User: How does a nanobody grip a helical surface where nonpolar side chains, which favor burial, are interspersed with polar ones, which need water or a hydrogen-bonding partner? The target is the putative UDP-N-acetylglucosamine--peptide N-acetylglucosaminyltransferase SEC from Mesangiospermae, possibly just one domain of it.

Target sequence: MHQGNYADAITCYTEVHRIDPTAADALVNRGNKFKEIDRVNEAIQDYVQAATIRPNMPEAHANLASAYKDSGLVETAIISYKQALRLRPDFPEATSCILYSVSVTRKTEMACFEMLKKLLEGK

Starting nanobody: QVQLVESGGGLVQPGGSLRLSCAASRSISIFDIAGWYRQAPGKERESVASHFPTGLTEYADSVKGRFTISRDNAKNTVYLQMNSLKPEDTAVYYCTTRNILTGRPSWGQGTQVTVSS

Computed backbone of the complex, before any changes:
């Protein structure tokens, strides 16, 4: 694969954000590229800023949660996944990621599964 | 290292209110999780309220609807508004911050809250 593709994309989204600091989509896209090259902390920074600019953007919260999970901040990840689901209830990737994150790191799996069932049922 | 100083604790009757303050020695960044923990005598320290990056908040079930965490960026201060206090809320309350990029938490020394009839 051509390594320049990620650097070119990051440079492009950086310029979009410099020209328009409120372009939350550019931050999410740049964060995605950072995550693809394992620069997870830079991805987190971009996703936090995107969600701050546009709090009702479910992709920003879901991508942030995935980056938190990859950084070992699993309880924080669950909170961000819940927000993504509040904004878009039929978000299967966020639902699956919550279930996986809870099952891998939690102290009591059954209590966590019951909480997740309530979230999925809208309770 | 961020230094955190809690204040606002004290003795209050059941049903009363208190507002805890946590003054930070440096700016609290948008990448910081700010939080309040408490420890009652003979019990383990438990999370009470957290203020996450992006502005999301989370509360322990036992305090939902009664406690509110907030942040004043201009004063580098985190607050915990505690309403409808119960004897079960008696504890030492600790302020904490953790930068999500660097990982290390900072803790205050605590402020005593006593709710007694």
């Amino acid at each position: 694969m051509h390594q320049g593709n990620y650097a070119d994309a990051i440079t492009c989204y950086t310029e979009v954000h410099r020209i328009d600091p409120t372009a939350a989509d550019a931050l999410v896209n740049r964060g995605n590229k950072f995550k693809e090259i394992d620069r997870v902390n830079e991805a987190i920074q971009d996703y936090v800023q995107a969600a701050t600019i546009r709090p009702n953007m479910p992709e920003a919260h879901a991508n942030l949660a995935s980056a938190y999970k990859d950084s070992g901040l699993v309880e924080t990840a669950i909170i961000s996944y819940k927000q993504a689901l509040r904004l878009r209830p039929d978000f299967p990737e966020a639902t699956s990621c919550i279930l996986y994150s809870v099952s891998v790191t939690r102290k009591t799996e059954m209590a966590c599964f019951e909480m997740l069932k309530k979230l999925l049922e809208g309770k | 290292q961020v230094q955190l100083v809690e204040s606002g604790g004290g003795l209050v009757q059941p049903g009363g209110s208190l507002r805890l303050s946590c003054a930070a020695s440096r700016s609290i960044s948008i990448f910081d999780i700010a939080g309040w923990y408490r420890q009652a005598p003979g019990k383990e320290r438990e999370s009470v309220a957290s203020h996450f990056p992006t502005g999301l908040t989370e509360y322990a079930d036992s305090v939902k609807g009664r406690f509110t965490i907030s942040r004043d960026n201009a004063k580098n201060t985190v607050y915990l508004q505690m309403n409808s206090l119960k004897p079960e809320d008696t504890a030492v309350y600790y302020c904490t911050t953790r930068n999500i990029l660097t990982g290390r938490p900072s803790w205050g020394q605590g402020t005593q809250v006593t709710v007694s009839s």

Model: It has to match both shape and polarity. The structures here are computed, and every effect on binding reflects a model's assessment of the interface, not a measurement. Numbering runs sequentially along each chain, without an antibody scheme.

Initially, the binder's CDR1 and CDR2 lie along the target from Gln45 to Gln83, while CDR3 reaches Asn41, Ile44, Gln45, Tyr68 and Leu73. Each mutant is compared with the parent, the best design so far.

User: What does valine in place of the binder's Ile100 do?

Model: It ranks far higher and becomes the parent. In CDR3, isoleucine touches the target's Ile44, Tyr68 and Leu73. Valine, one carbon smaller, gives up Ile44 and keeps the others. A compact branched group may sit more comfortably on this nonpolar patch, though the contacts alone do not explain so large a gain.

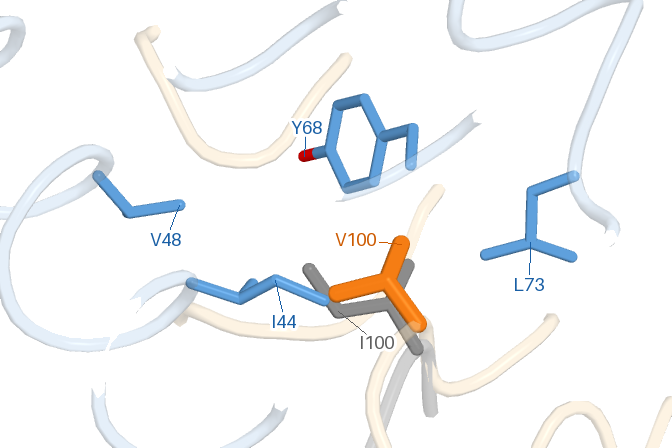
Valine (new, orange) in place of Ile100 (old, gray), with the target's Ile44, Val48, Tyr68 and Leu73 in blue. In every panel, a dashed line is a polar contact in that particular model; the text counts only contacts that most of the models share.

User: And arginine in place of Phe31, in CDR1?

Model: That is predicted to be strongly deleterious. The parent's ring rests against the target's Gln45 and Val48, whereas the mutant cannot be placed reliably. A flexible, charged chain is probably a poor cover for valine's methyl groups.

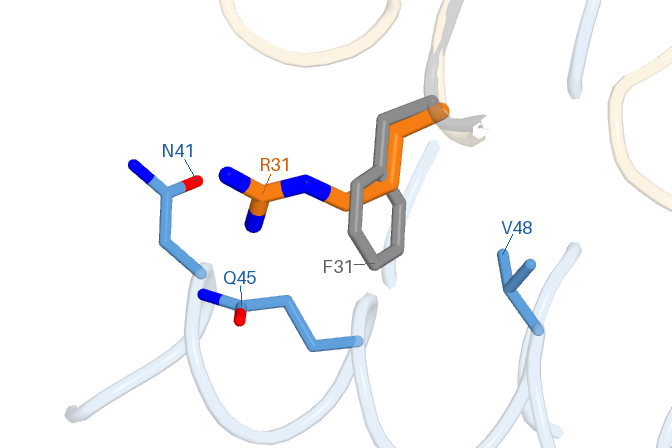
Arginine in place of Phe31, overlaid on the parent's pose near the target's Asn41, Gln45 and Val48.

User: What about serine in place of Pro53?

Model: It underperforms badly in silico. This CDR2 proline also contacts the target's Val48, and with serine the binding mode becomes uncertain. Proline offers a nonpolar ring and restrains the backbone, and either loss could matter.

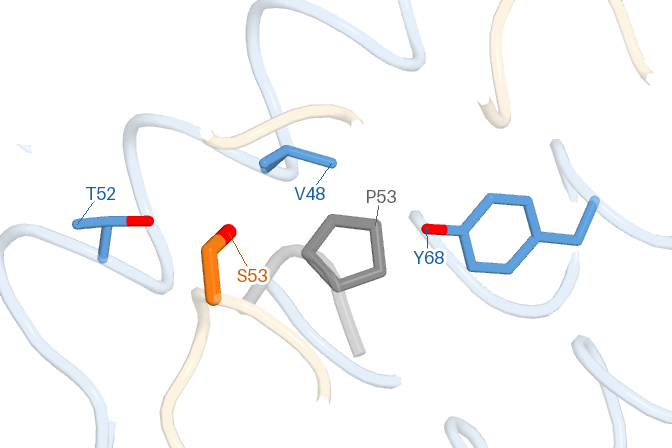
Serine in place of Pro53, with the target's Val48, Thr52 and Tyr68.

User: How does arginine in place of Glu58 fare?

Model: It ranks far lower. Glutamate, in CDR2, lies against the target's Ile79, but the arginine mutant has no dependable docking. The target's Lys82 and Arg86 are nearby, so charge repulsion is a plausible cause.

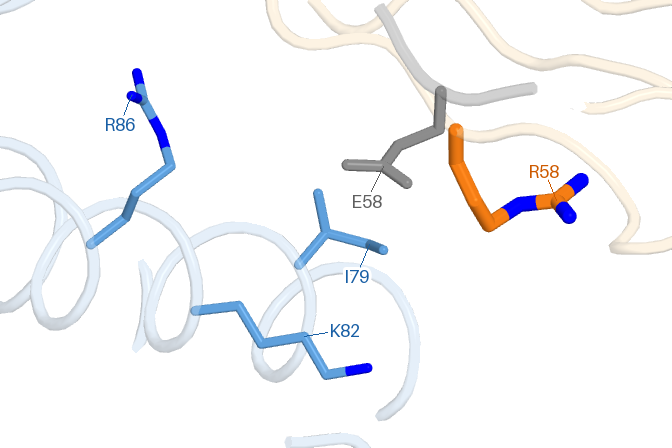
Arginine in place of Glu58, with the target's Ile79, Lys82 and Arg86.

User: Suppose we put alanine in place of Phe31.

Model: The mutant underperforms by a wide margin in silico, and its placement is unresolved. A methyl group presumably cannot span the target's Gln45 and Val48 as the ring does. Since alanine is uncharged, charge is not the only way to upset this position.

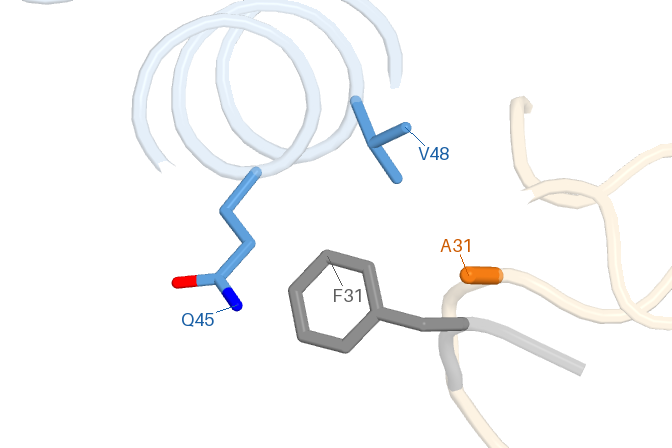
Alanine in place of Phe31, with the target's Gln45 and Val48.

User: What of methionine in place of both Phe31 and Leu101?

Model: The pair is predicted to be highly deleterious. Besides the ring at 31, it replaces a CDR3 leucine that nestles against the target's Asn41, Ile44 and Gln45 and hydrogen-bonds to Asn41 through its backbone. No trustworthy arrangement emerges. Flexible methionines may fit less snugly, but neither substitution can be blamed individually.

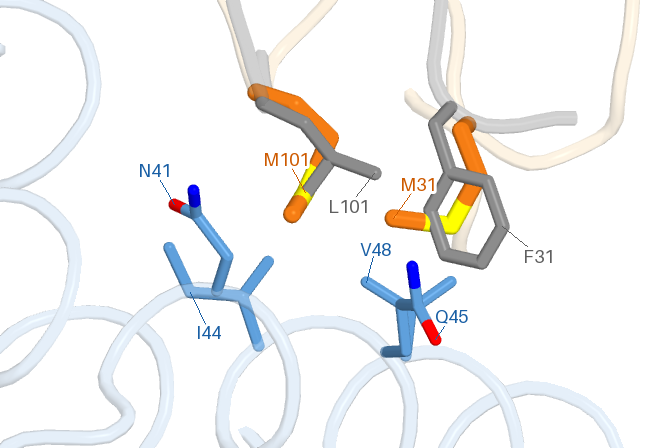
Methionine in place of Phe31 and Leu101, with the target's Asn41, Ile44, Gln45 and Val48.

User: And tyrosine in place of Phe31, with lysine in place of Arg98?

Model: This mutant ranks higher, and both substitutions pass into the new parent. Tyrosine keeps the ring against the target's Gln45 and Val48 and adds a hydrogen bond to Gln49. In CDR3, Arg98 has no consistent target contact, while lysine just grazes Leu73. The hydrogen bond is an appealing explanation, but the two changes share the result.

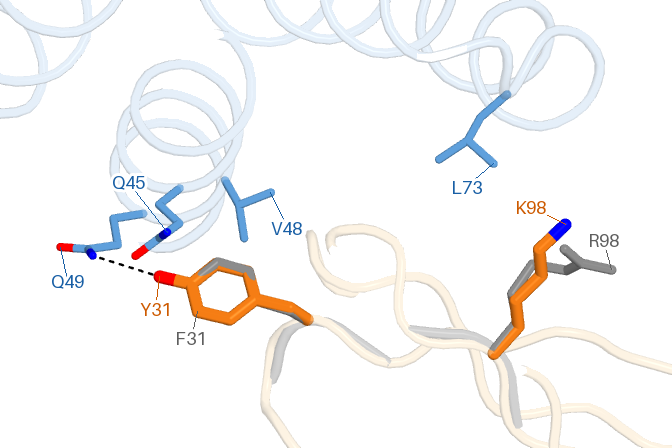
Tyrosine in place of Phe31 and lysine in place of Arg98, with the target's Gln45, Val48, Gln49 and Leu73.

User: What happens with histidine in place of Tyr31 and asparagine in place of Pro53?

Model: They rank far lower, leaving the complex poorly defined. Both original residues touch the target's Val48, and tyrosine also engages Gln45 and Gln49. Surrounding that valine with more polar groups probably costs hydrophobic contact, though either substitution might suffice.

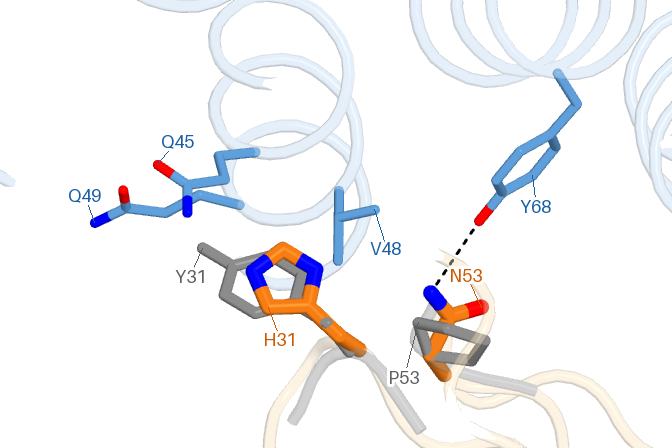
Histidine in place of Tyr31 and asparagine in place of Pro53, with the target's Gln45, Val48, Gln49 and Tyr68.

User: What about serine in place of Tyr31?

Model: It is predicted to be strongly deleterious, with no reliable binding geometry. Serine keeps a hydroxyl but lacks the ring that covers the target's Gln45 and Val48, and is probably too short to reach Gln49.

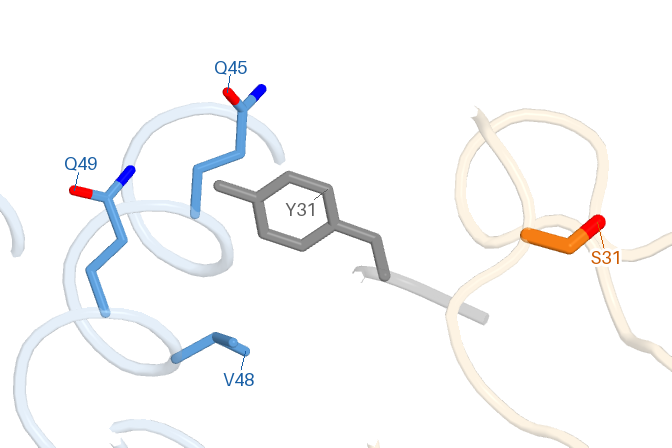
Serine in place of Tyr31, overlaid on the parent's pose by the target's Gln45, Val48 and Gln49.

User: And leucine in place of Glu58?

Model: That is predicted to be neutral, so glutamate stays. Leucine touches the target's Ile79 as glutamate does, while the binder's Phe52 loses contact with Thr76. A negative charge appears dispensable here, which suggests that arginine's trouble is its positive charge or its length.

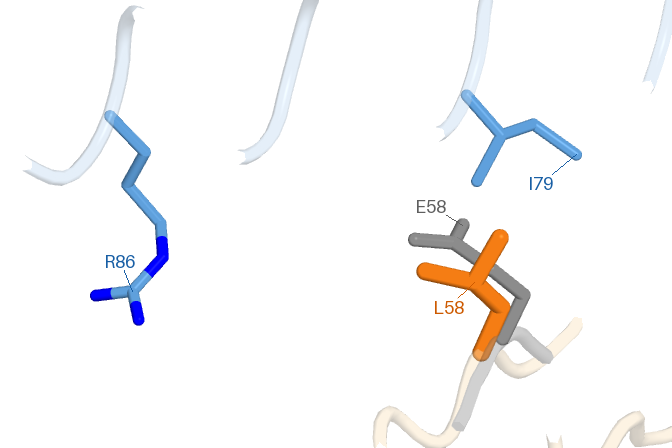
Leucine in place of Glu58, with the target's Ile79 and Arg86.

User: What does tryptophan in place of Ile33 do?

Model: It ranks far lower. In the parent, this CDR1 isoleucine meets the target's Thr76, while the mutant finds no convincing fit. The bulky indole may crowd the interface or disturb the neighboring loops.

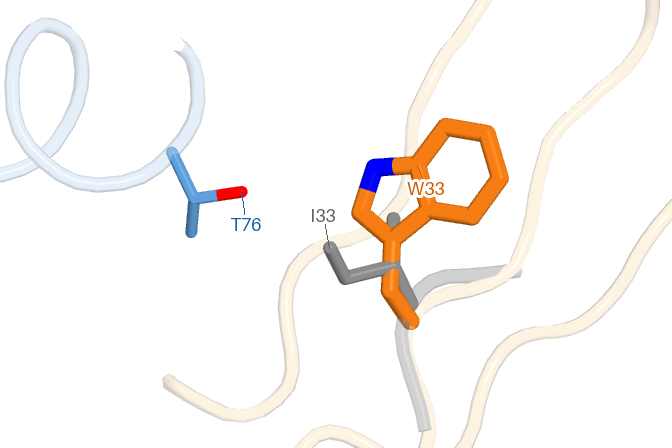
Tryptophan in place of Ile33, overlaid on the parent's pose beside the target's Thr76.

User: How about leucine in place of Pro53, with arginine in place of Glu58?

Model: The combination underperforms heavily in silico. The parent's contacts with the target's Val48 and Ile79 give way to an uncertain docking. Arginine at 58 is already strongly unfavorable alone in an earlier parent, so this says little about whether leucine can replace proline.

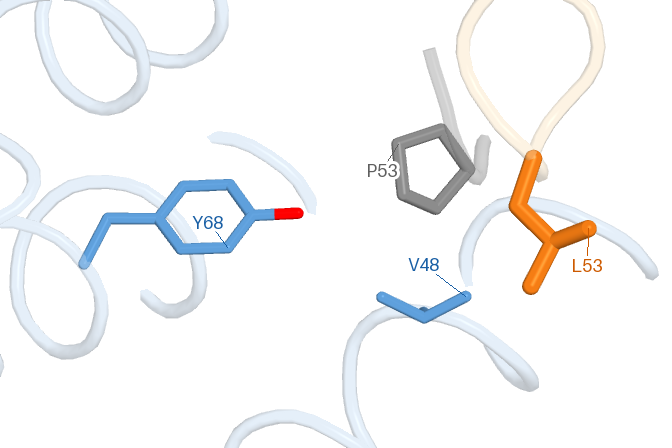
Leucine in place of Pro53, overlaid on the parent's pose near the target's Val48 and Tyr68.

User: And tryptophan in place of Tyr31?

Model: It ranks far lower. The indole still lies against the target's Gln45 and Val48, but the hydrogen bond to Gln49 disappears, and the binder's Val100 loses Leu73. Being aromatic is evidently not enough: the larger ring may shift the binder, with consequences as far away as CDR3.

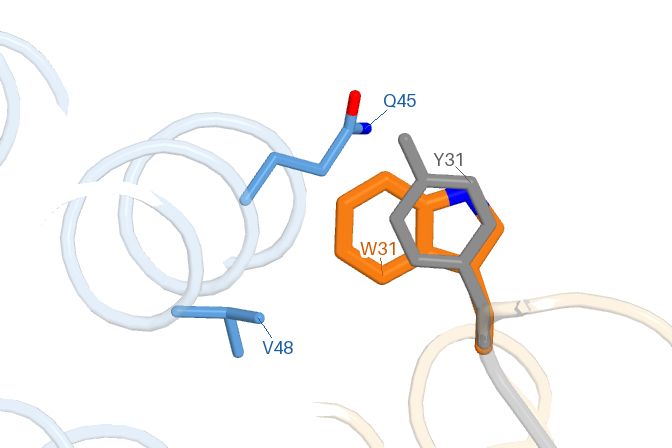
Tryptophan in place of Tyr31, with the parent overlaid on the new pose by the target's Gln45 and Val48.

User: What about isoleucine in place of Lys98?

Model: It is predicted to be deleterious. Lysine only brushes the target's Leu73, and isoleucine makes no persistent contact. So faint an interaction hardly explains the drop; a β-branched residue might also alter the shape of CDR3.

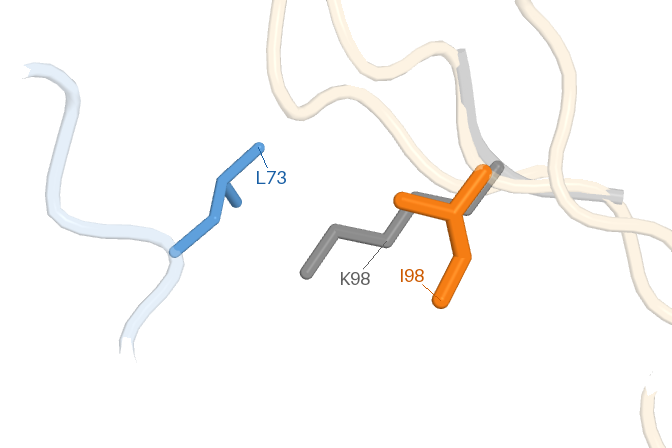
Isoleucine in place of Lys98, with the target's Leu73.

User: And threonine in place of Tyr31, with histidine in place of Thr54?

Model: That mutant underperforms markedly in silico and cannot be positioned with confidence. It removes the tyrosine that engages the target's Gln45, Val48 and Gln49, and enlarges a CDR2 residue that sits against Ala51. Losing the ring could account for this, so histidine's own effect is unknown.

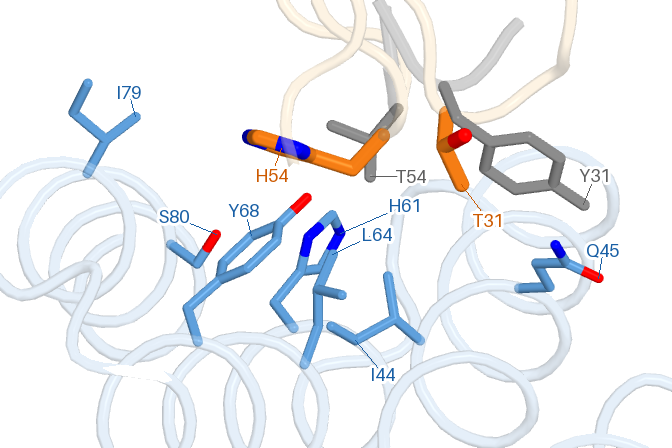
Threonine in place of Tyr31 and histidine in place of Thr54, with target residues including Ile44, Gln45, His61 and Tyr68.

User: What does tyrosine in place of Phe52 do?

Model: It ranks about level with the parent, and phenylalanine is retained. Either ring at this CDR2 position leans on the target's Thr76 and Ile79. The added hydroxyl finds no hydrogen-bonding partner on the target and seems merely tolerated.

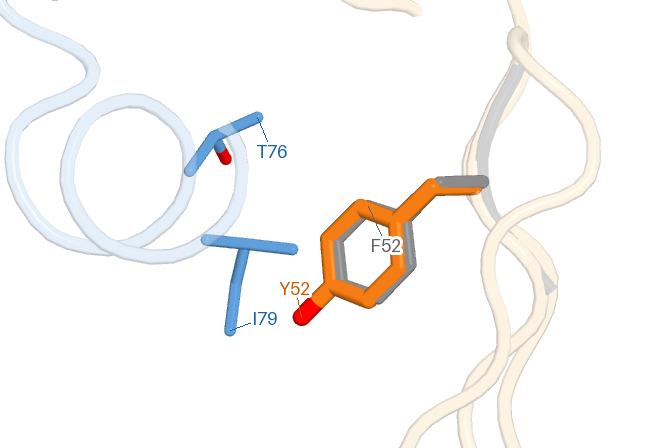
Tyrosine in place of Phe52, with the target's Thr76 and Ile79.

User: And alanine in place of Thr54?

Model: It outperforms the parent in silico and is carried forward. Alanine keeps threonine's contact with the target's Ala51, while the binder's Ile30 gains Val48 and its Leu56 gains Ile79. A smaller side chain with no hydroxyl may let the loops settle closer to the helices.

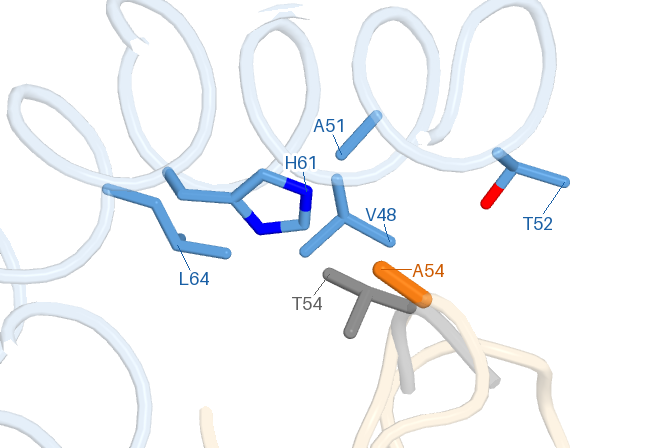
Alanine in place of Thr54, with the target's Val48, Ala51, Thr52, His61 and Leu64.

User: Which design is best overall?

Model: The one combining Tyr31, Ala54, Lys98 and Val100. It ranks far higher than the starting nanobody, and its interface is predicted with confidence.

Final sequence: QVQLVESGGGLVQPGGSLRLSCAASRSISIYDIAGWYRQAPGKERESVASHFPAGLTEYADSVKGRFTISRDNAKNTVYLQMNSLKPEDTAVYYCTTKNVLTGRPSWGQGTQVTVSS

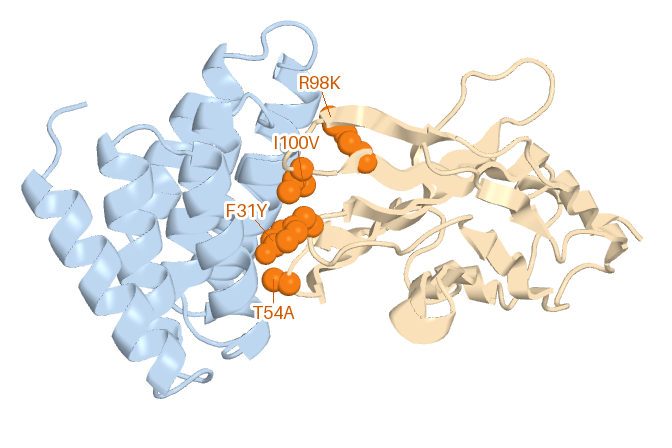
The final complex, with the target in pale blue, the binder in pale orange and the side chains that differ from the start as orange spheres.

User: What does this target want from a binder?

Model: The predictions favor closely fitted, mostly nonpolar contacts. Around the target's Val48, the binder uses Ile30, Pro53 and a six-membered aromatic ring at 31. The best design has tyrosine there, which also covers Gln45 and hydrogen-bonds to Gln49.

Compact side chains are favored at 54, where alanine faces the target's Ala51, and at 100, where valine meets Tyr68 and Leu73. The binder's Leu101 covers the target's Asn41, Ile44 and Gln45, with a backbone hydrogen bond to Asn41. Around the target's Ile79, the binder's Leu56 is joined by phenylalanine or tyrosine at 52 and glutamate or leucine at 58. At 98, lysine is preferred to isoleucine.

On the binder, the predictions argue against small residues or arginine at 31, tryptophan at 31 or 33, serine at 53 and arginine at 58.